Interviewer: The target is a bacterial carboxypeptidase regulatory-like domain-containing protein.

Its sequence is: MIRTTFFISLIFVLGCAEGVKTFPTTGKVVYKADGKPFNGLIYFEAVKPPHTRSMAQTNADGTFSLSTVKEGGGAVEGEQVVRIDVDQTDEVQIKDKAKNIHPKYLDFATSPLKVKVEAGKANNFTIELDRPGQK

The starting minibinder is: SMSIFDFFYVQEQIRELQRQGVSEEIVERFIQALRSWKANGMPPGGRERIERDFERALREHRAQ

Designer: All structures and binding changes here are computed predictions, unconfirmed by measurement.

Interviewer: Does the A39E design bind the target less well than the starting one?

Designer: No, it is predicted to bind far better, and becomes the incumbent. Neither alanine nor glutamate at this position on the binder's second helix makes steady contact with the target. Elsewhere, binder F7 leaves target T89, and binder R35 loses its hydrogen bond to the backbone of target Q88. These contacts don't explain the gain.

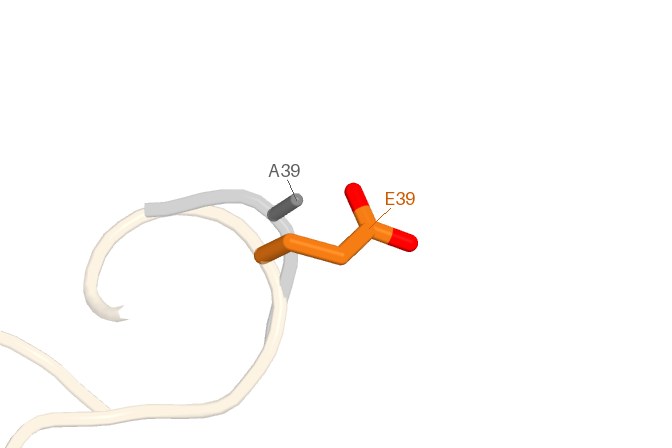
A39E, with the old side chain gray and the new one orange; target residues, blue in close-ups, are too distant to appear. The close-ups each come from a single predicted structure, whose polar contacts are dashed; the text counts only contacts that most of the models share.

Interviewer: Do F8Y and E12F together undermine what the incumbent does well?

Designer: Yes, predicted binding is far worse, so both are dropped. On the first helix, tyrosine 8 gains a hydrogen bond to the backbone of target Q57 but stops packing against target Y43. Phenylalanine 12 lies against the target's Y43, R53 and F108, but cannot replace glutamate's hydrogen bond to Y43 or salt bridge to target R83. Either edit could be responsible.

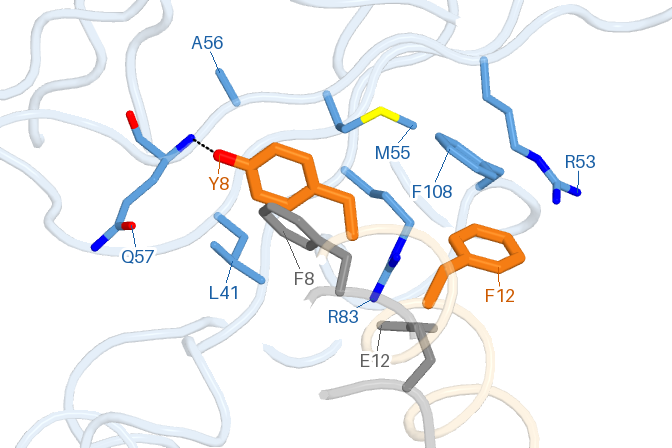
F8Y and E12F, with target residues including L41, R53, Q57, R83 and F108.

Interviewer: If the R15I design were made, would it lose grip?

Designer: Yes, its grip is expected to loosen, so arginine stays. From the first helix, R15 forms salt bridges with the target's D85 and D107 and a hydrogen bond to its L106 backbone. Isoleucine merely rests against D85, and a hydrocarbon is probably a poor partner for this acidic patch.

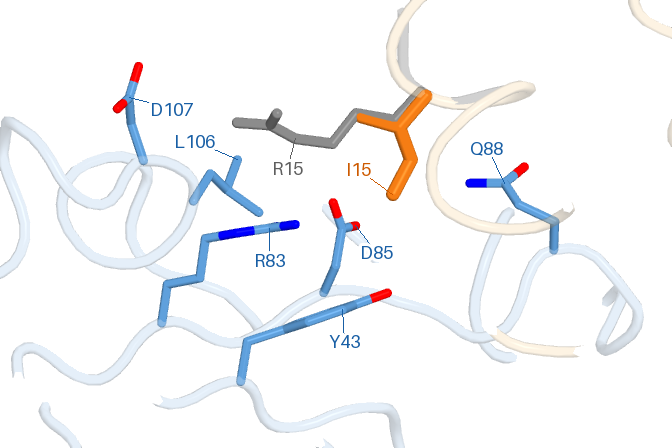
R15I, near target R83, D85, L106 and D107.

Interviewer: Does I14E bind less well than the incumbent?

Designer: Yes, far less well in the prediction, and it is discarded. The first-helix isoleucine sits against target Q88, which glutamate hardly reaches. Binder Q11 also loses its hydrogen bond to target D87. The likely cost is trading nonpolar packing for a charge with no partner.

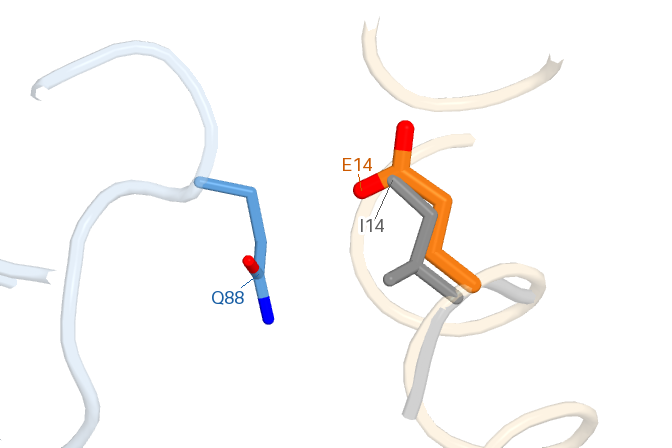
I14E beside target Q88, with the old binder laid onto the new pose.

Interviewer: Does I31Y undermine the incumbent?

Designer: Yes, modelled binding falls sharply, so it isn't kept. On the second helix, isoleucine only grazes target Q88, while tyrosine packs against it. But binder I14 loses its own contact with Q88, and binder Q11 its hydrogen bond to target D87. The bulky ring may disturb its neighbours.

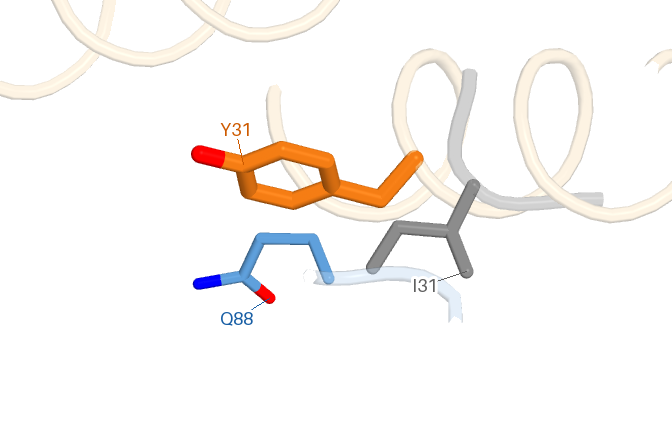
I31Y beside target Q88.

Interviewer: Would D53E cost the binder its grip?

Designer: Yes, the predicted grip loosens greatly, and aspartate stays. Neither residue at this third-helix position has a steady target contact. Binder E12 loses its interactions with target Y43 and R83, while binder F7 settles against target L41, Q57 and D87. That suggests a shifted pose, though why a slightly longer side chain would cause one is unclear.

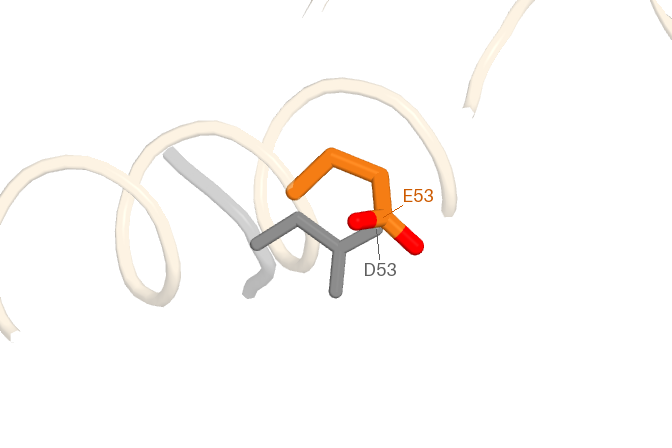
D53E, with the old binder laid onto the new pose and no target residue near enough to draw.

Interviewer: Does a design with I14F and R35K bind less well?

Designer: Yes, it is computed to bind far less well, and neither edit is kept. Phenylalanine still packs against target Q88. On the second helix, lysine preserves arginine's packing with target T89 and salt bridge to target E91. With the same partners before and after, the contacts leave this loss unexplained.

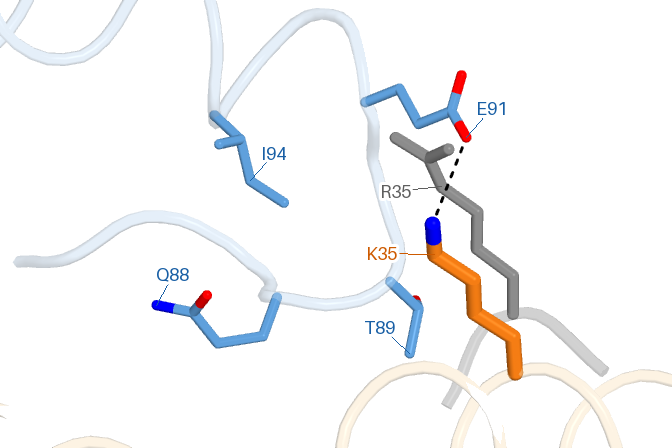
R35K, with target Q88, T89, E91 and I94.

Interviewer: Do R15D and R35Q undermine the incumbent's binding?

Designer: Yes, severely in the prediction, so both are dropped. Aspartate 15 hydrogen-bonds to target Q88, but gives up the salt bridges to target D85 and D107 and puts a negative charge beside D85. Glutamine 35 stays against target T89 without the salt bridge to target E91. Repulsion and lost charge pairing plausibly contribute, though the edits' shares can't be separated.

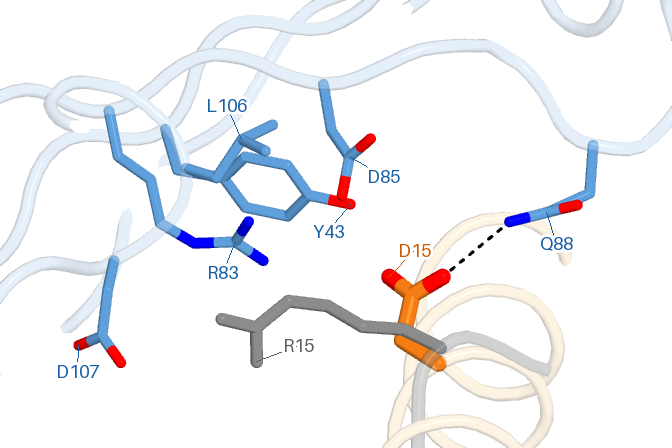
R15D, near target R83, D85, Q88 and D107.

Interviewer: Would a design carrying F7I and F8Y lose grip?

Designer: Yes, its grip is expected to be far looser, and the incumbent stands. Beforehand, binder F7 only skims the target, while its neighbour F8 nestles among the target's L41, Y43, M55 and A56. The new design can't be placed reliably, so its contacts are unknown. Both designs containing F8Y fare badly, which casts suspicion on the added hydroxyl without isolating it.

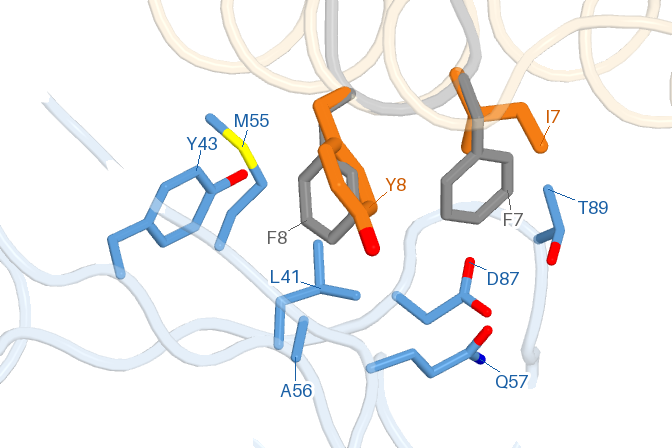
F7I and F8Y laid onto the earlier design's pose, near target L41, Y43, M55 and A56.

Interviewer: Does R15S bind less well than the incumbent?

Designer: Yes, predicted binding is weaker, so arginine stays again. Serine hydrogen-bonds to target D85 but loses arginine's links to target L106 and D107. Polarity alone seems insufficient, and the side chain may need enough length to reach across the patch.

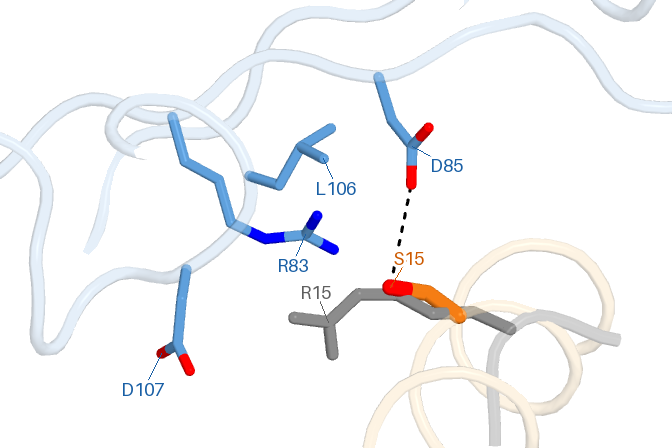
R15S, with target R83, D85, L106 and D107.

Interviewer: Do R15H and W37F undermine what the incumbent does well?

Designer: No, the design keeps pace in the prediction, though it doesn't replace the incumbent. Histidine lies against target R83 and hydrogen-bonds to target D85 and D107, where arginine makes salt bridges. Reaching D107 may be what sets it apart from serine and isoleucine. Position 37, on the second helix, has no steady target contact with either ring.

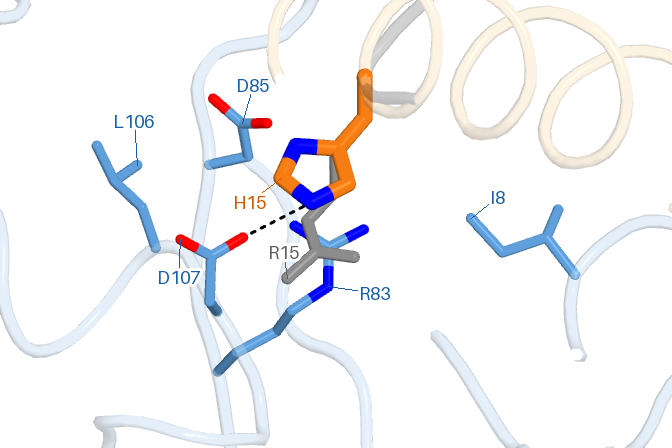
R15H near target R83, D85, L106 and D107, with the old binder laid onto the new pose.

Interviewer: If I4K and I31R were made together, would the binder lose grip?

Designer: No, its grip is predicted to tighten, and this becomes the incumbent, with A39E carried along. Position 4, on the first helix, only brushes target S67 either way. Arginine 31 turns a glancing contact with target Q88 into a hydrogen bond and packs against target I94, as suits a long chain with a polar tip. Elsewhere, binder E12 gains a salt bridge to target R53 and binder Q18 a hydrogen bond to target K97, while binder R15 loses its bridge to target D85. This design alone can't assign credit to either edit.

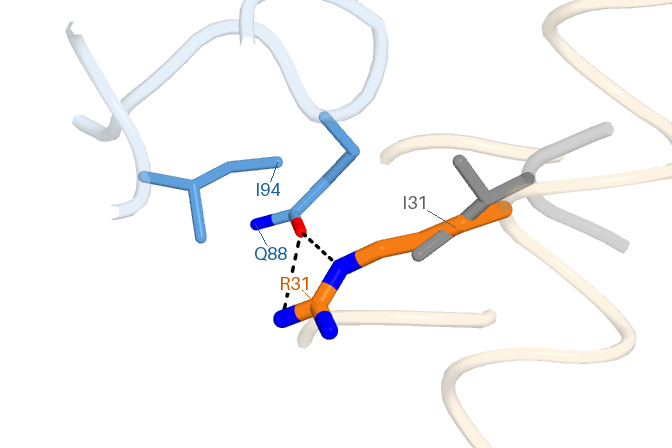
I31R, with target Q88 and I94.

Interviewer: Does the reversal R31I, with K4 retained, bind less well?

Designer: Yes, less well by prediction, so R31 stays. Isoleucine loses the hydrogen bond to target Q88 and the packing against target I94, and binder Q18 lets go of target K97. This isolates arginine as a contributor. Given how tyrosine fares here, flexible reach with a polar end probably matters more than bulk.

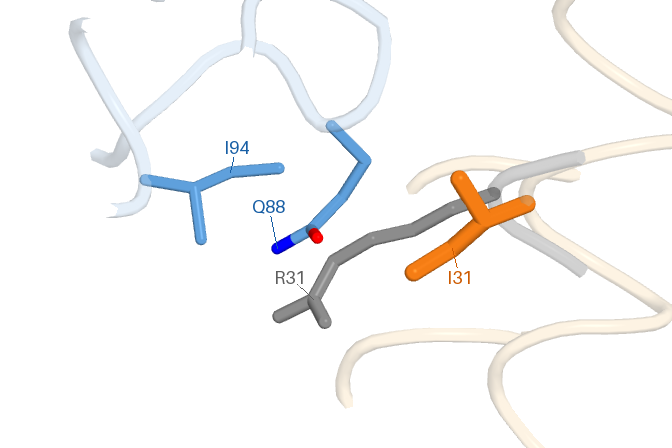
R31I, with target Q88 and I94.

Interviewer: Does F5R undermine the incumbent?

Designer: No, modelled binding keeps pace, and the incumbent is unchanged. The phenylalanine, early in the first helix, rests on target V69, which arginine scarcely touches. That hydrophobic contact appears to contribute little, although changes elsewhere, such as binder E12 regaining its hydrogen bond to target Y43, could compensate.

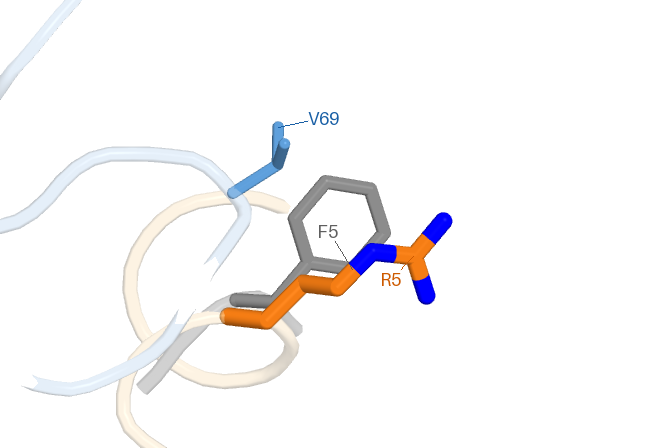
F5R beside target V69.

Interviewer: Would W37F on its own loosen the grip?

Designer: No, the expected grip is about the same, and tryptophan stays. Neither side chain steadily touches the target, and the other contacts are unchanged. Either aromatic residue seems acceptable here.

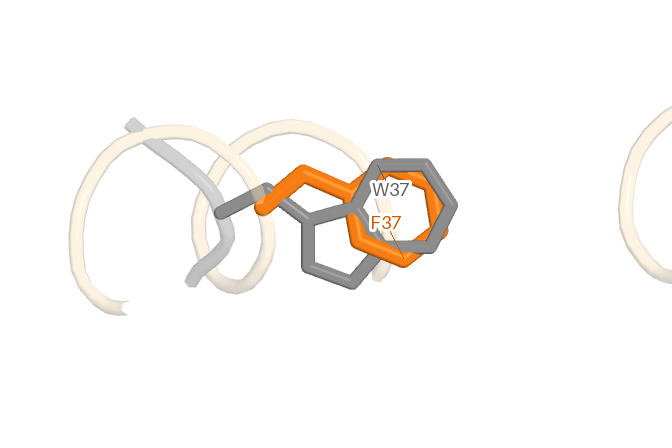
W37F, with no target residue near enough to draw.

Interviewer: Does a design with F5P and R15H bind less well?

Designer: No, it is predicted to bind about as well, but isn't adopted. Proline keeps the contact with target V69, and may be tolerated because it sits near the start of the helix. The incumbent's R15 packs against target L106 and pairs with target D107, but lies close to the target's positive R83 and K97. Histidine instead packs against R83 and hydrogen-bonds to target D85 and D107, again suggesting that hydrogen bonds can stand in for charge pairing.

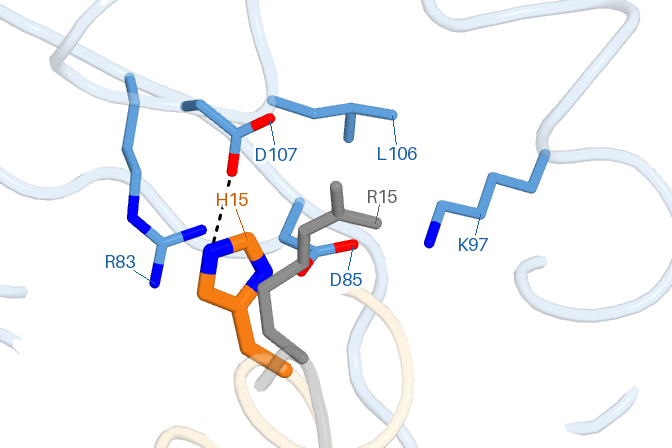
R15H, with target R83, D85, K97, L106 and D107.

Interviewer: Does F8A undermine what the incumbent does well?

Designer: Yes, computed binding is far worse, so phenylalanine stays. Its ring packs against the target's L41, Y43, M55 and A56. Alanine still touches Y43, M55 and A56, and its backbone hydrogen-bonds to Y43, but L41 is lost. A methyl group probably buries too little of this largely hydrophobic patch.

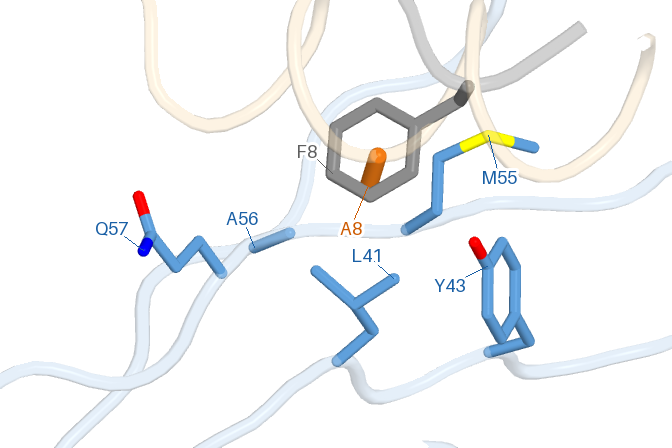
F8A, with target L41, Y43, M55, A56 and Q57.

Interviewer: If F5G were made, would the binder lose grip?

Designer: No, the predicted grip stays about the same, and the incumbent remains. With the ring gone, glycine has only faint contact with target V69. Since arginine and proline are also tolerated, this phenylalanine looks dispensable.

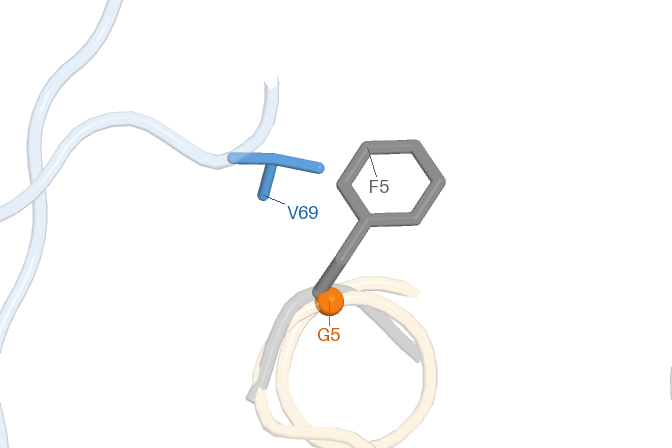
F5G beside target V69.

Interviewer: Which design comes out best overall?

Designer: The one carrying I4K, I31R and A39E, which is predicted to bind far better than the start and has a confidently modelled interface.

Its sequence is: SMSKFDFFYVQEQIRELQRQGVSEEIVERFRQALRSWKENGMPPGGRERIERDFERALREHRAQ

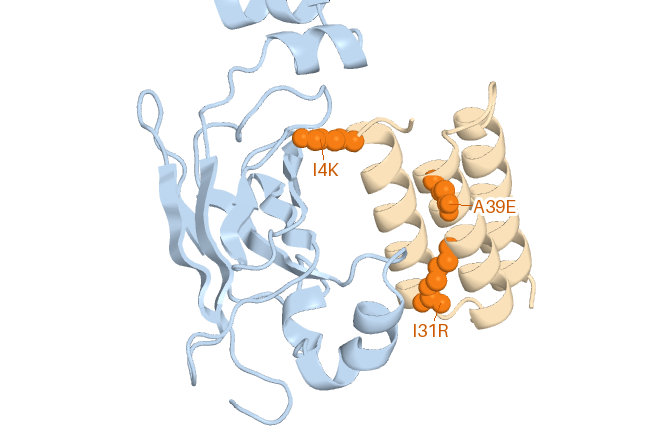
The whole final complex, with the target pale blue, the binder pale orange and the side chains that differ from the start as orange spheres.

Interviewer: What does this target want from a binder?

Designer: On the first helix, the predictions favor phenylalanine at 8, covering the target's L41, Y43, M55 and A56, and isoleucine at 14 against target Q88. Glutamate at 12 complements target R53 and R83, though no edit tests it alone. Position 15 seems to need a hydrogen-bond donor that reaches target D107, as arginine and histidine do.

On the second helix, they favor arginine at 31, engaging target Q88 and I94, while binder L34, R35 and K38 gather around target T89. They also favor glutamate at 39 and aspartate at 53, for reasons the contacts don't reveal. Position 5 is permissive, and 37 accepts tryptophan or phenylalanine.

The predictions argue against shrinking 8 to alanine, putting glutamate at 14, placing a short or nonpolar side chain at 15, or using tyrosine at 31. The paired edits also warrant caution about tyrosine at 8, aspartate at 15, and combining I14F with R35K.